Engineer: The target is a Nudix hydrolase domain-containing protein from Balneolaceae.

Target sequence: MRMRKRRETVLIKKRIKRPIRRARTIKRIDVTQLTAAGGVLYRPADDELLVLLIFRNGVWDLPKGKAEKDESVEECAAREVAEEAGIPEPVIETFLCSTYHEYDMNGKRYGKTTHWYSMREATVSEMQPQREEGITKVEWTSLHEAINKTGYENLKTVLIAFAGVTEDRAGG

Starting minibinder: SREERIKEVLEELKEILEENFSDEERQEELLELLRAILKGNLIMGPSMPRILYRFFKDKPEVFKEVMEILKRFFE

Predicted structure:
């Protein structure tokens, strides 16, 4: 009795484990994995913090871009913020989080992991949006406004994580 | 399913937050963060426990309960 029930259980488990991964309706989706980095560049202003947003493709976004070969994610984050906002490379403070999302472009499926850092300005300078990359505005925005203004849900999450870190920095 | 599991865990987390916090904006921000973690859209790094702890600094036992729920979800 026990051996027969055990054999049926094992067969059921094997069926569930093995053929379902290959035989399910899961189509062969080639997901190209990309690594990006970016950041929350911030400055104090009176009783609040301002964060830098860029405007691209009709939405407010955080500055970020793809990592280059042999570039660390920290180097990528600082470089991309500098390039997209037209400023000297900012100083990395701390790692905040990583986000992941998938999207389609030109008939391909991409999975992008973005590593996010908090950053401070190395020096105060004028900003210039990187127009050749489709960025038409760069603005300092209060943190609370930025959380509600960004066009992407995963960026709201990054800004909320940043808010959690900065409660000590705002003099709390 | 995974989606059903996430929904069940989020409902449990929401109840914990409602019982222990009165600030609805703080509750919504924390739930958004927890949802992103559970869905895999936000990857927990070394700073994430510290970030989460700040939402619970006056309530360390609630923080421990939330962290145990997350730990069990990801086992």
């Amino acid at each position: 009795m026990r051996m027969r029930k055990r054999r049926e259980t094992v067969l059921i488990k094997k069926r569930i484990k093995r053929p379902i991964r290959r035989a399910r309706t899961i189509k062969r989706i080639d997901v190209t994995q990309l690594t990006a980095a970016g950041g929350v560049l911030y400055r104090p202003a009176d009783d609040e913090l301002l964060v830098l947003l860029i405007f691209r493709n009709g939405v407010w976004d955080l500055p970020k871009g793809k990592a280059e070969k042999d570039e660390s994610v920290e180097e990528c984050a600082a470089r991309e913020v500098a390039e997209e906002a037209g400023i000297p490379e900012p100083v990395i403070e701390t790692f905040l989080c990583s986000t992941y999302h998938e999207y389609d472009m030109n008939g391909k499926r991409y999975g992008k992991t973005t590593h996010w850092y908090s950053m401070r300005e190395a020096t105060v300078s004028e900003m210039q949006p990187q127009r050749e990359e489709g960025i038409t505005k760069v603005e300092w925005t209060s943190l609370h406004e930025a959380i509600n203004k960004t066009g992407y849900e995963n960026l709201k999450t990054v800004l909320i994580a940043f808010a959690g870190v900065t409660e000590d920095r705002a003099g709390g | 399913s995974r989606e059903e599991r996430i929904k069940e865990v989020l409902e449990e987390l929401k109840e914990i937050l409602e019982e222990n916090f009165s600030d609805e904006e703080r509750q919504e921000e924390l739930l958004e963060l927890l949802r992103a973690i559970l869905k895999g859209n936000l990857i927990m790094g070394p700073s994430m426990p510290r970030i989460l702890y700040r939402f619970f600094k006056d309530k360390p036992e609630v923080f421990k309960e939330v962290m145990e729920i997350l730990k069990r979800f990801f086992e």

Analyst: Every structure and outcome here is a model's prediction, at best a reasonable guess, and none is measured.

Engineer: What does L42M+S47G do to the binder?

Analyst: Binder loop residue L42 rests against the target's C97 and T157, while S47, in helix 3, hydrogen-bonds to the target's L96 backbone. The variant ranks better and becomes the incumbent. Methionine also reaches T99. Glycine gives up the hydrogen bond, but the binder shifts and its R50 bonds to the target's F95 backbone, which may compensate.

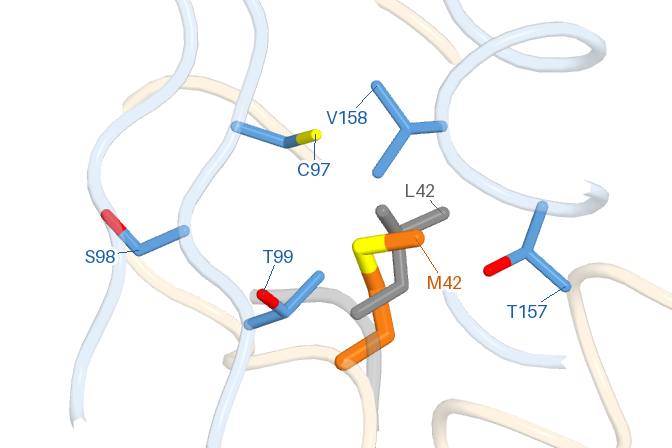
L42M near target C97, T99 and T157, with the old side chain gray, the new one orange and target residues blue. Only one of the repeated predictions is pictured each time, with dashes for its possible hydrogen bonds; the text counts only contacts that most of the models share.

Engineer: And E29T+G40M?

Analyst: E29, in helix 2, lies against target I160, and loop residue G40 grazes target Y100. The predicted loss is large, with no reliable placement of the binder. The loop may need glycine's flexibility, but either substitution could be responsible.

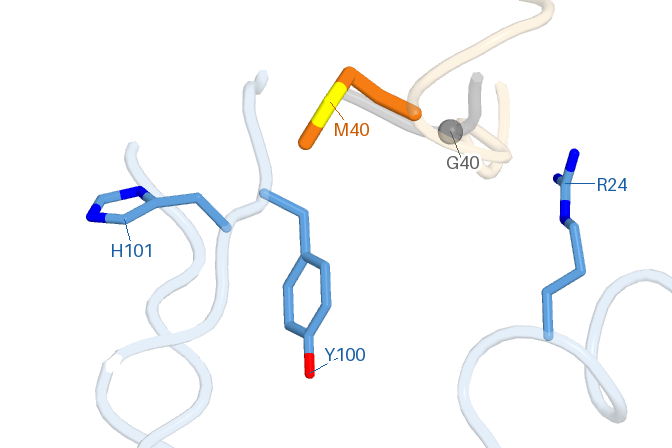
G40M near target R24, Y100 and H101, with the variant overlaid on the earlier pose.

Engineer: What about I43Y+M48I?

Analyst: Loop residue I43 pairs backbones with target S98 and covers S98, T99 and Y100, while M48, in helix 3, brushes target C97. This ranks worse. Tyrosine keeps only the backbone bond, I48 has no lasting contact, and the shifted binder loses contacts elsewhere. The ring may fit this strand poorly.

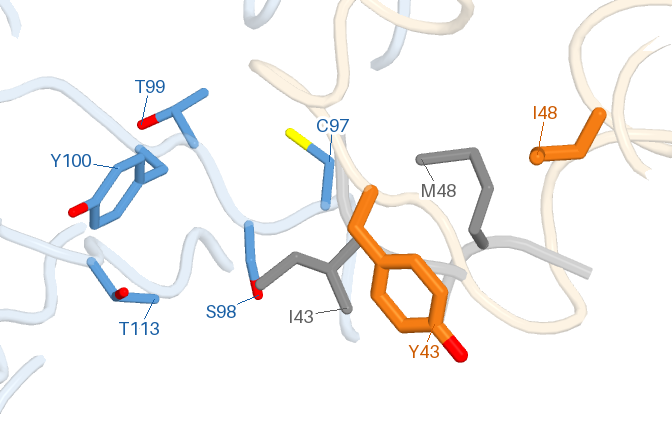
I43Y+M48I beside target C97 through Y100 and T113.

Engineer: How does E32I+F74L fare?

Analyst: E32, in helix 2, touches target I160 but sits near the like-charged E153. F74, in helix 4, skims target R18 and R24. The modelled interaction gets stronger, so both carry forward. Isoleucine keeps the I160 contact without the charge repulsion, a plausible reason. L74 leaves the target, though binder R72 now meets target I20.

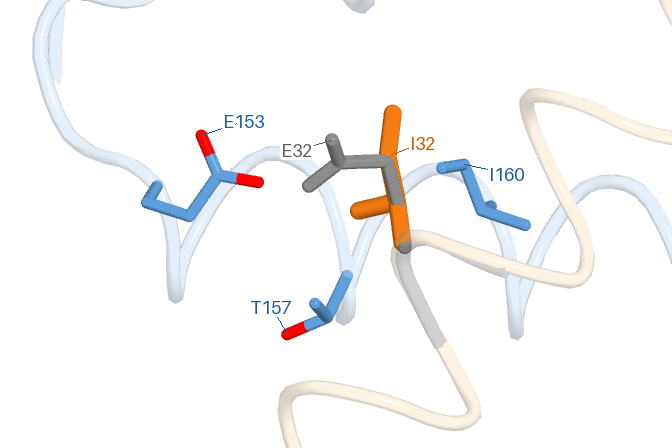
E32I near target E153, T157 and I160, with the old binder overlaid on the new pose.

Engineer: What happens with E19S+A36Q?

Analyst: E19, in helix 1, has no stable target contact, and A36, in helix 2, sits against target T157. The variant ranks far lower, and its docking is uncertain. Glutamine may be too bulky where alanine fits snugly, although serine could also weaken helix 1.

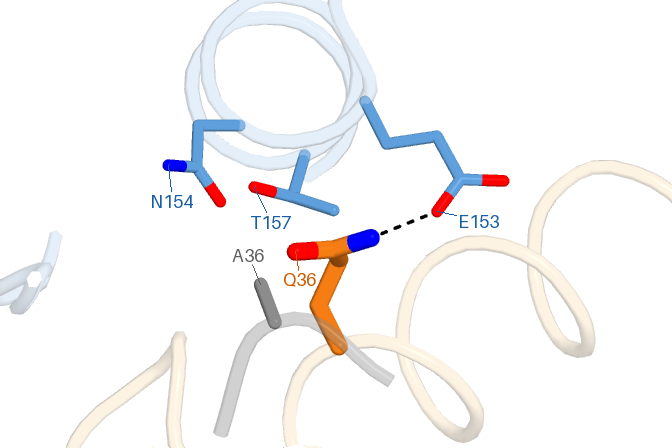
A36Q near target E153, N154 and T157.

Engineer: And E8W+E65R?

Analyst: E8, in helix 1, grazes target R18, and E65, in helix 4, forms a salt bridge with target R15. The ranking is about the same, so the incumbent stays. Neither new residue holds a contact, and binder E12 and R72 lose theirs too, suggesting that this part of the target contributes little.

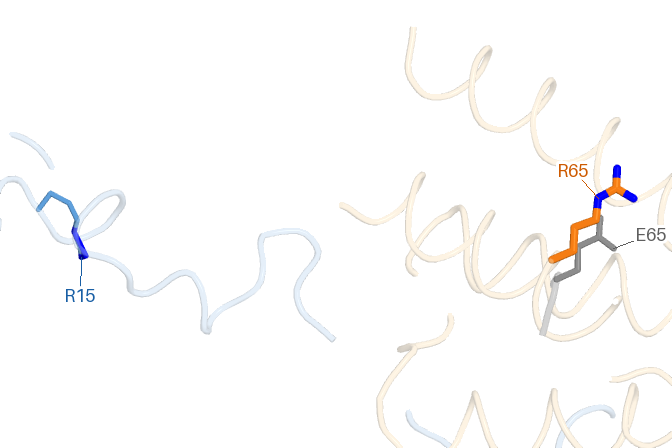
E65R near target R15.

Engineer: What does E29Y do alone?

Analyst: E29 still lies against target I160. The predicted effect is positive, and Y29 joins the incumbent. Its ring spans target I147 and I160, probably covering these nonpolar side chains better than glutamate can. The gain comes despite lost contacts with target R15 and I20.

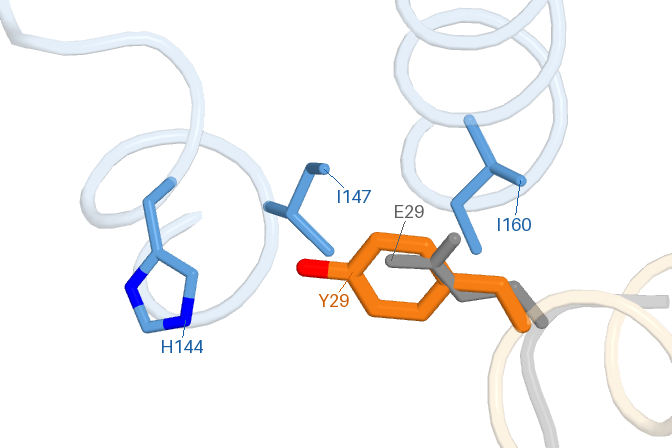
E29Y near target H144, I147 and I160.

Engineer: What about Y29N+M42L?

Analyst: Y29 bridges target I147 and I160, and M42 touches target C97 and T157. The rank hardly moves, and neither is kept. Asparagine retains only I160 and leucine only C97, while binder R54 settles against target D168. The effects may offset each other, but the contacts don't explain the tie.

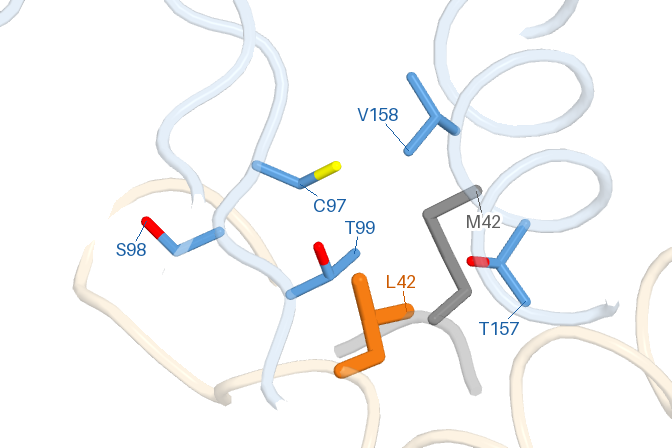
M42L near target C97, T99 and T157.

Engineer: And M42L+G47S?

Analyst: M42 again starts against target C97 and T157, while G47 has no lasting contact. This ranks higher and becomes the incumbent, restoring both starting residues. L42 touches C97, and serine meets target F95 and bonds to the L96 backbone. Binder N41 adds a bond to the target's Y100 backbone. Since the opposite swap ranked better earlier, the preference apparently depends on the rest of the binder.

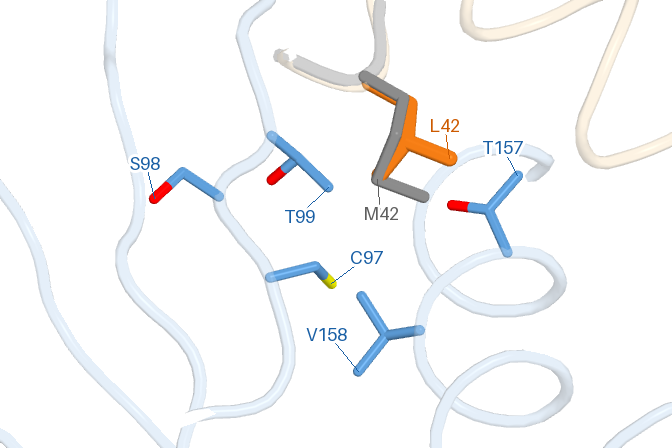
M42L beside target C97 through T99, T157 and V158.

Engineer: How does N41E+I51A compare?

Analyst: Loop residue N41 bonds to the target's Y100 backbone through both backbone and side chain. I51, in helix 3, nestles against target A161 and V165. The modelled interaction gets weaker. Glutamate, lacking asparagine's side-chain donor, keeps only the backbone pairing, and alanine touches just G164. Binder R54 also loses its salt bridge to target D168. Any of these could matter.

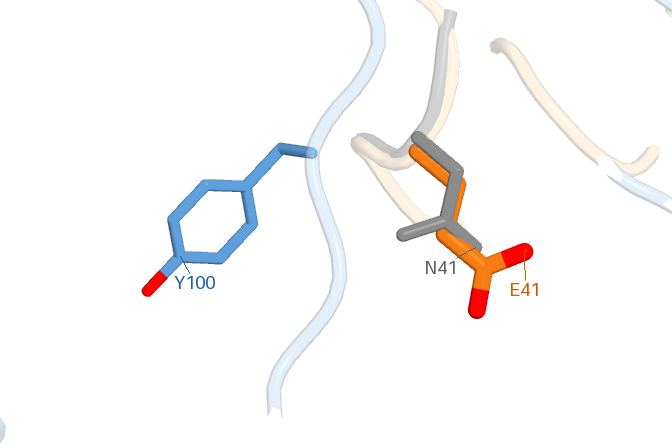
N41E near target Y100, with the old binder overlaid on the new pose.

Engineer: What about G40Q+S47N+M48Q?

Analyst: G40 and M48 lightly touch target Y100 and C97, respectively, while S47 engages F95 and L96. The result is a predicted loss. Q40 still grazes Y100, but N47 and Q48 lose touch, and binder N41 and I43 loosen from Y100. Larger polar groups may sit poorly along this strand.

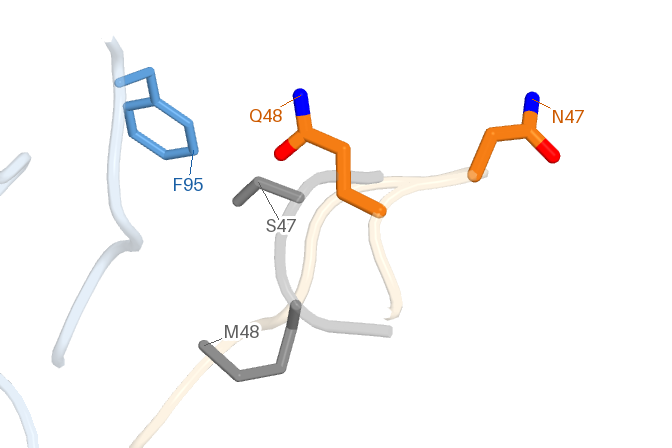
S47N+M48Q near target F95, with the old binder overlaid on the new pose.

Engineer: And L33T+I51G?

Analyst: L33, in helix 2, presses against target T157 and I160, and I51 against A161 and V165. The variant ranks worse. Both smaller residues scarcely reach the target helix, and binder N41 and S47 each lose a hydrogen bond. The lost nonpolar bulk is a likely cause, and glycine may also loosen helix 3.

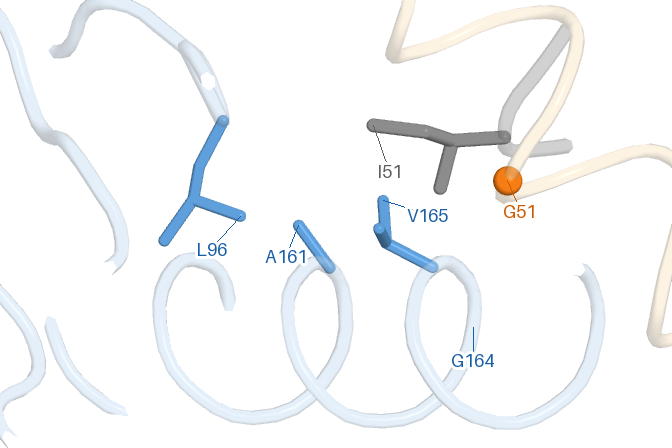
I51G near target L96, A161, G164 and V165.

Engineer: What does I43V+R54Y+F55L do?

Analyst: I43 touches target S98 and Y100. In helix 3, R54 forms a salt bridge with target D168, and F55 covers I160 and G164. The predicted effect is strongly negative. Valine loses Y100, leucine loses I160, and tyrosine hydrogen-bonds to D168, whose salt bridge passes to binder R50. Thinner packing may contribute, but no single substitution can be blamed.

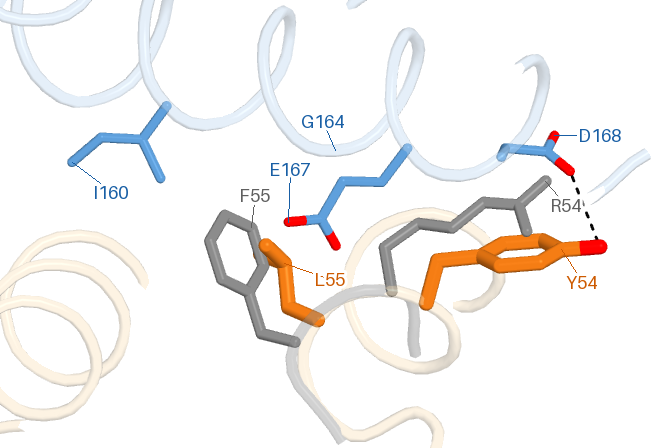
R54Y+F55L near target I160, G164, E167 and D168, with the old binder overlaid on the new pose.

Engineer: How about A36G+R54L+E75Q?

Analyst: A36 touches target T157, R54 pairs with target D168, and terminal E75 has no stable contact. This is a predicted gain, and all three carry forward. G36 and Q75 stay clear, while leucine lies across target G164, V165 and D168, and binder K57 takes over the salt bridge. The added nonpolar contact may help, though it isn't tested alone.

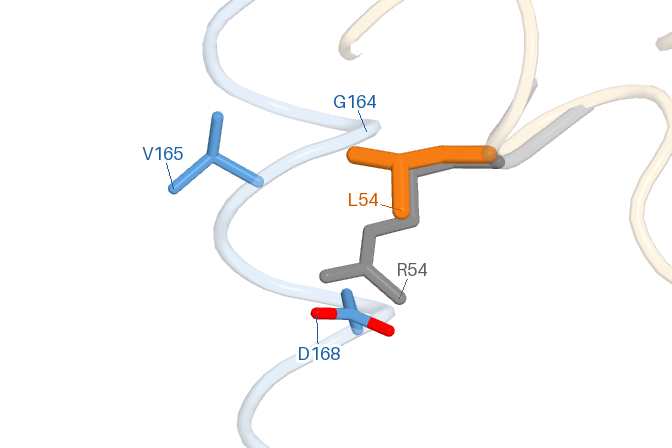
R54L near target G164, V165 and D168, with the old binder overlaid on the new pose.

Engineer: And R26L+P49A+F55Y?

Analyst: R26, in helix 2, and P49, in helix 3, have no lasting target contact, while F55 covers target I160 and G164. The variant ranks higher and becomes the incumbent. Tyrosine keeps that packing and adds hydrogen bonds to both backbones, a plausible benefit. L26 and A49 stay off the target but may affect the binder's shape. Binder S47 and M48 gain strand contacts, while the K57 salt bridge goes.

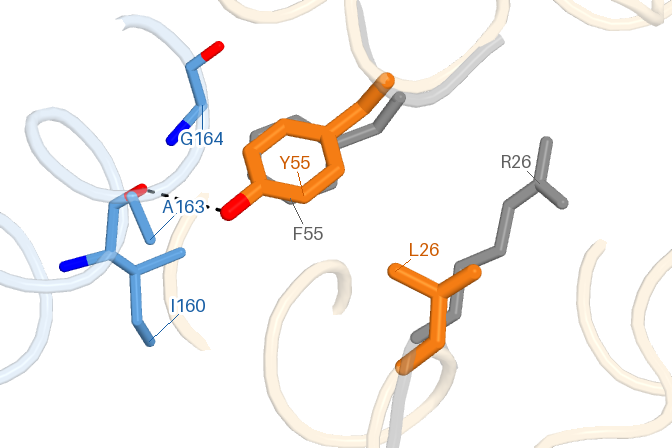
F55Y+R26L, with target I160, A163 and G164.

Engineer: What about I43L+L74Q?

Analyst: I43 pairs with and leans on target S98, while L74 is off the interface. There is no clear predicted change, so the incumbent stands. Leucine makes the same contacts, and glutamine stays clear of the target, which probably explains the tie.

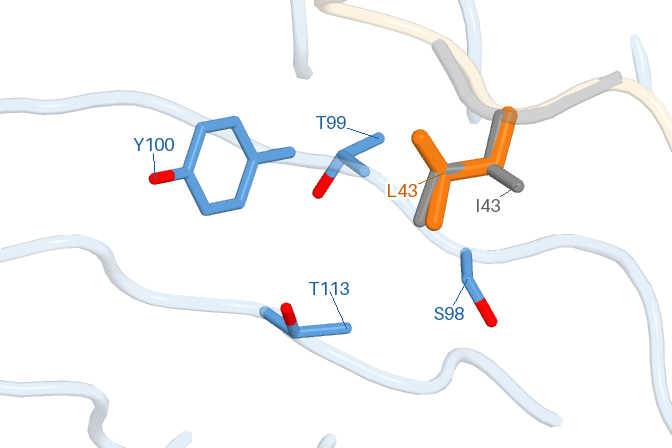
I43L near target S98, T99, Y100 and T113.

Engineer: Which design ranks best overall?

Analyst: The one that adds R26L+P49A+F55Y to the earlier incumbent. It ranks far better than the start, with a confidently predicted interface.

Final sequence: SREERIKEVLEELKEILEENFSDEELQEYLLILLRGILKGNLIMGPSMARILYLYFKDKPEVFKEVMEILKRFLQ

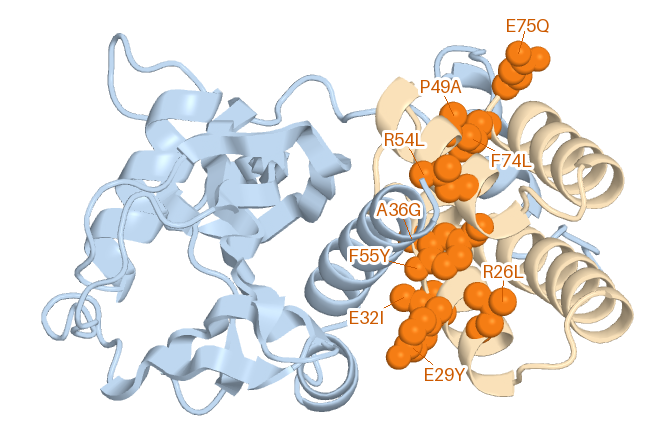
The final complex, with the target pale blue, the binder pale orange and side chains that differ from the start as orange spheres.

Engineer: So what does this target want from a binder?

Analyst: The predictions favor pairing with its strand from F95 to Y100 while covering the neighboring helix. Along the strand, binder N41 and I43 supply backbone bonds, with leucine or methionine at 42, isoleucine or leucine at 43, and a small residue at 47, here serine.

Against the helix, they favor nonpolar bulk at binder I32, L33, I51 and L54, and tyrosines at 29 and 55 around target I160. At the edges, binder E25 hydrogen-bonds to target H144, and binder R35 pairs with target E153.

Mostly from combined substitutions, they suggest avoiding negative charge near target E153, larger side chains at binder positions 36, 40 and 47, a ring at 43, and smaller side chains at 33, 51 and 55.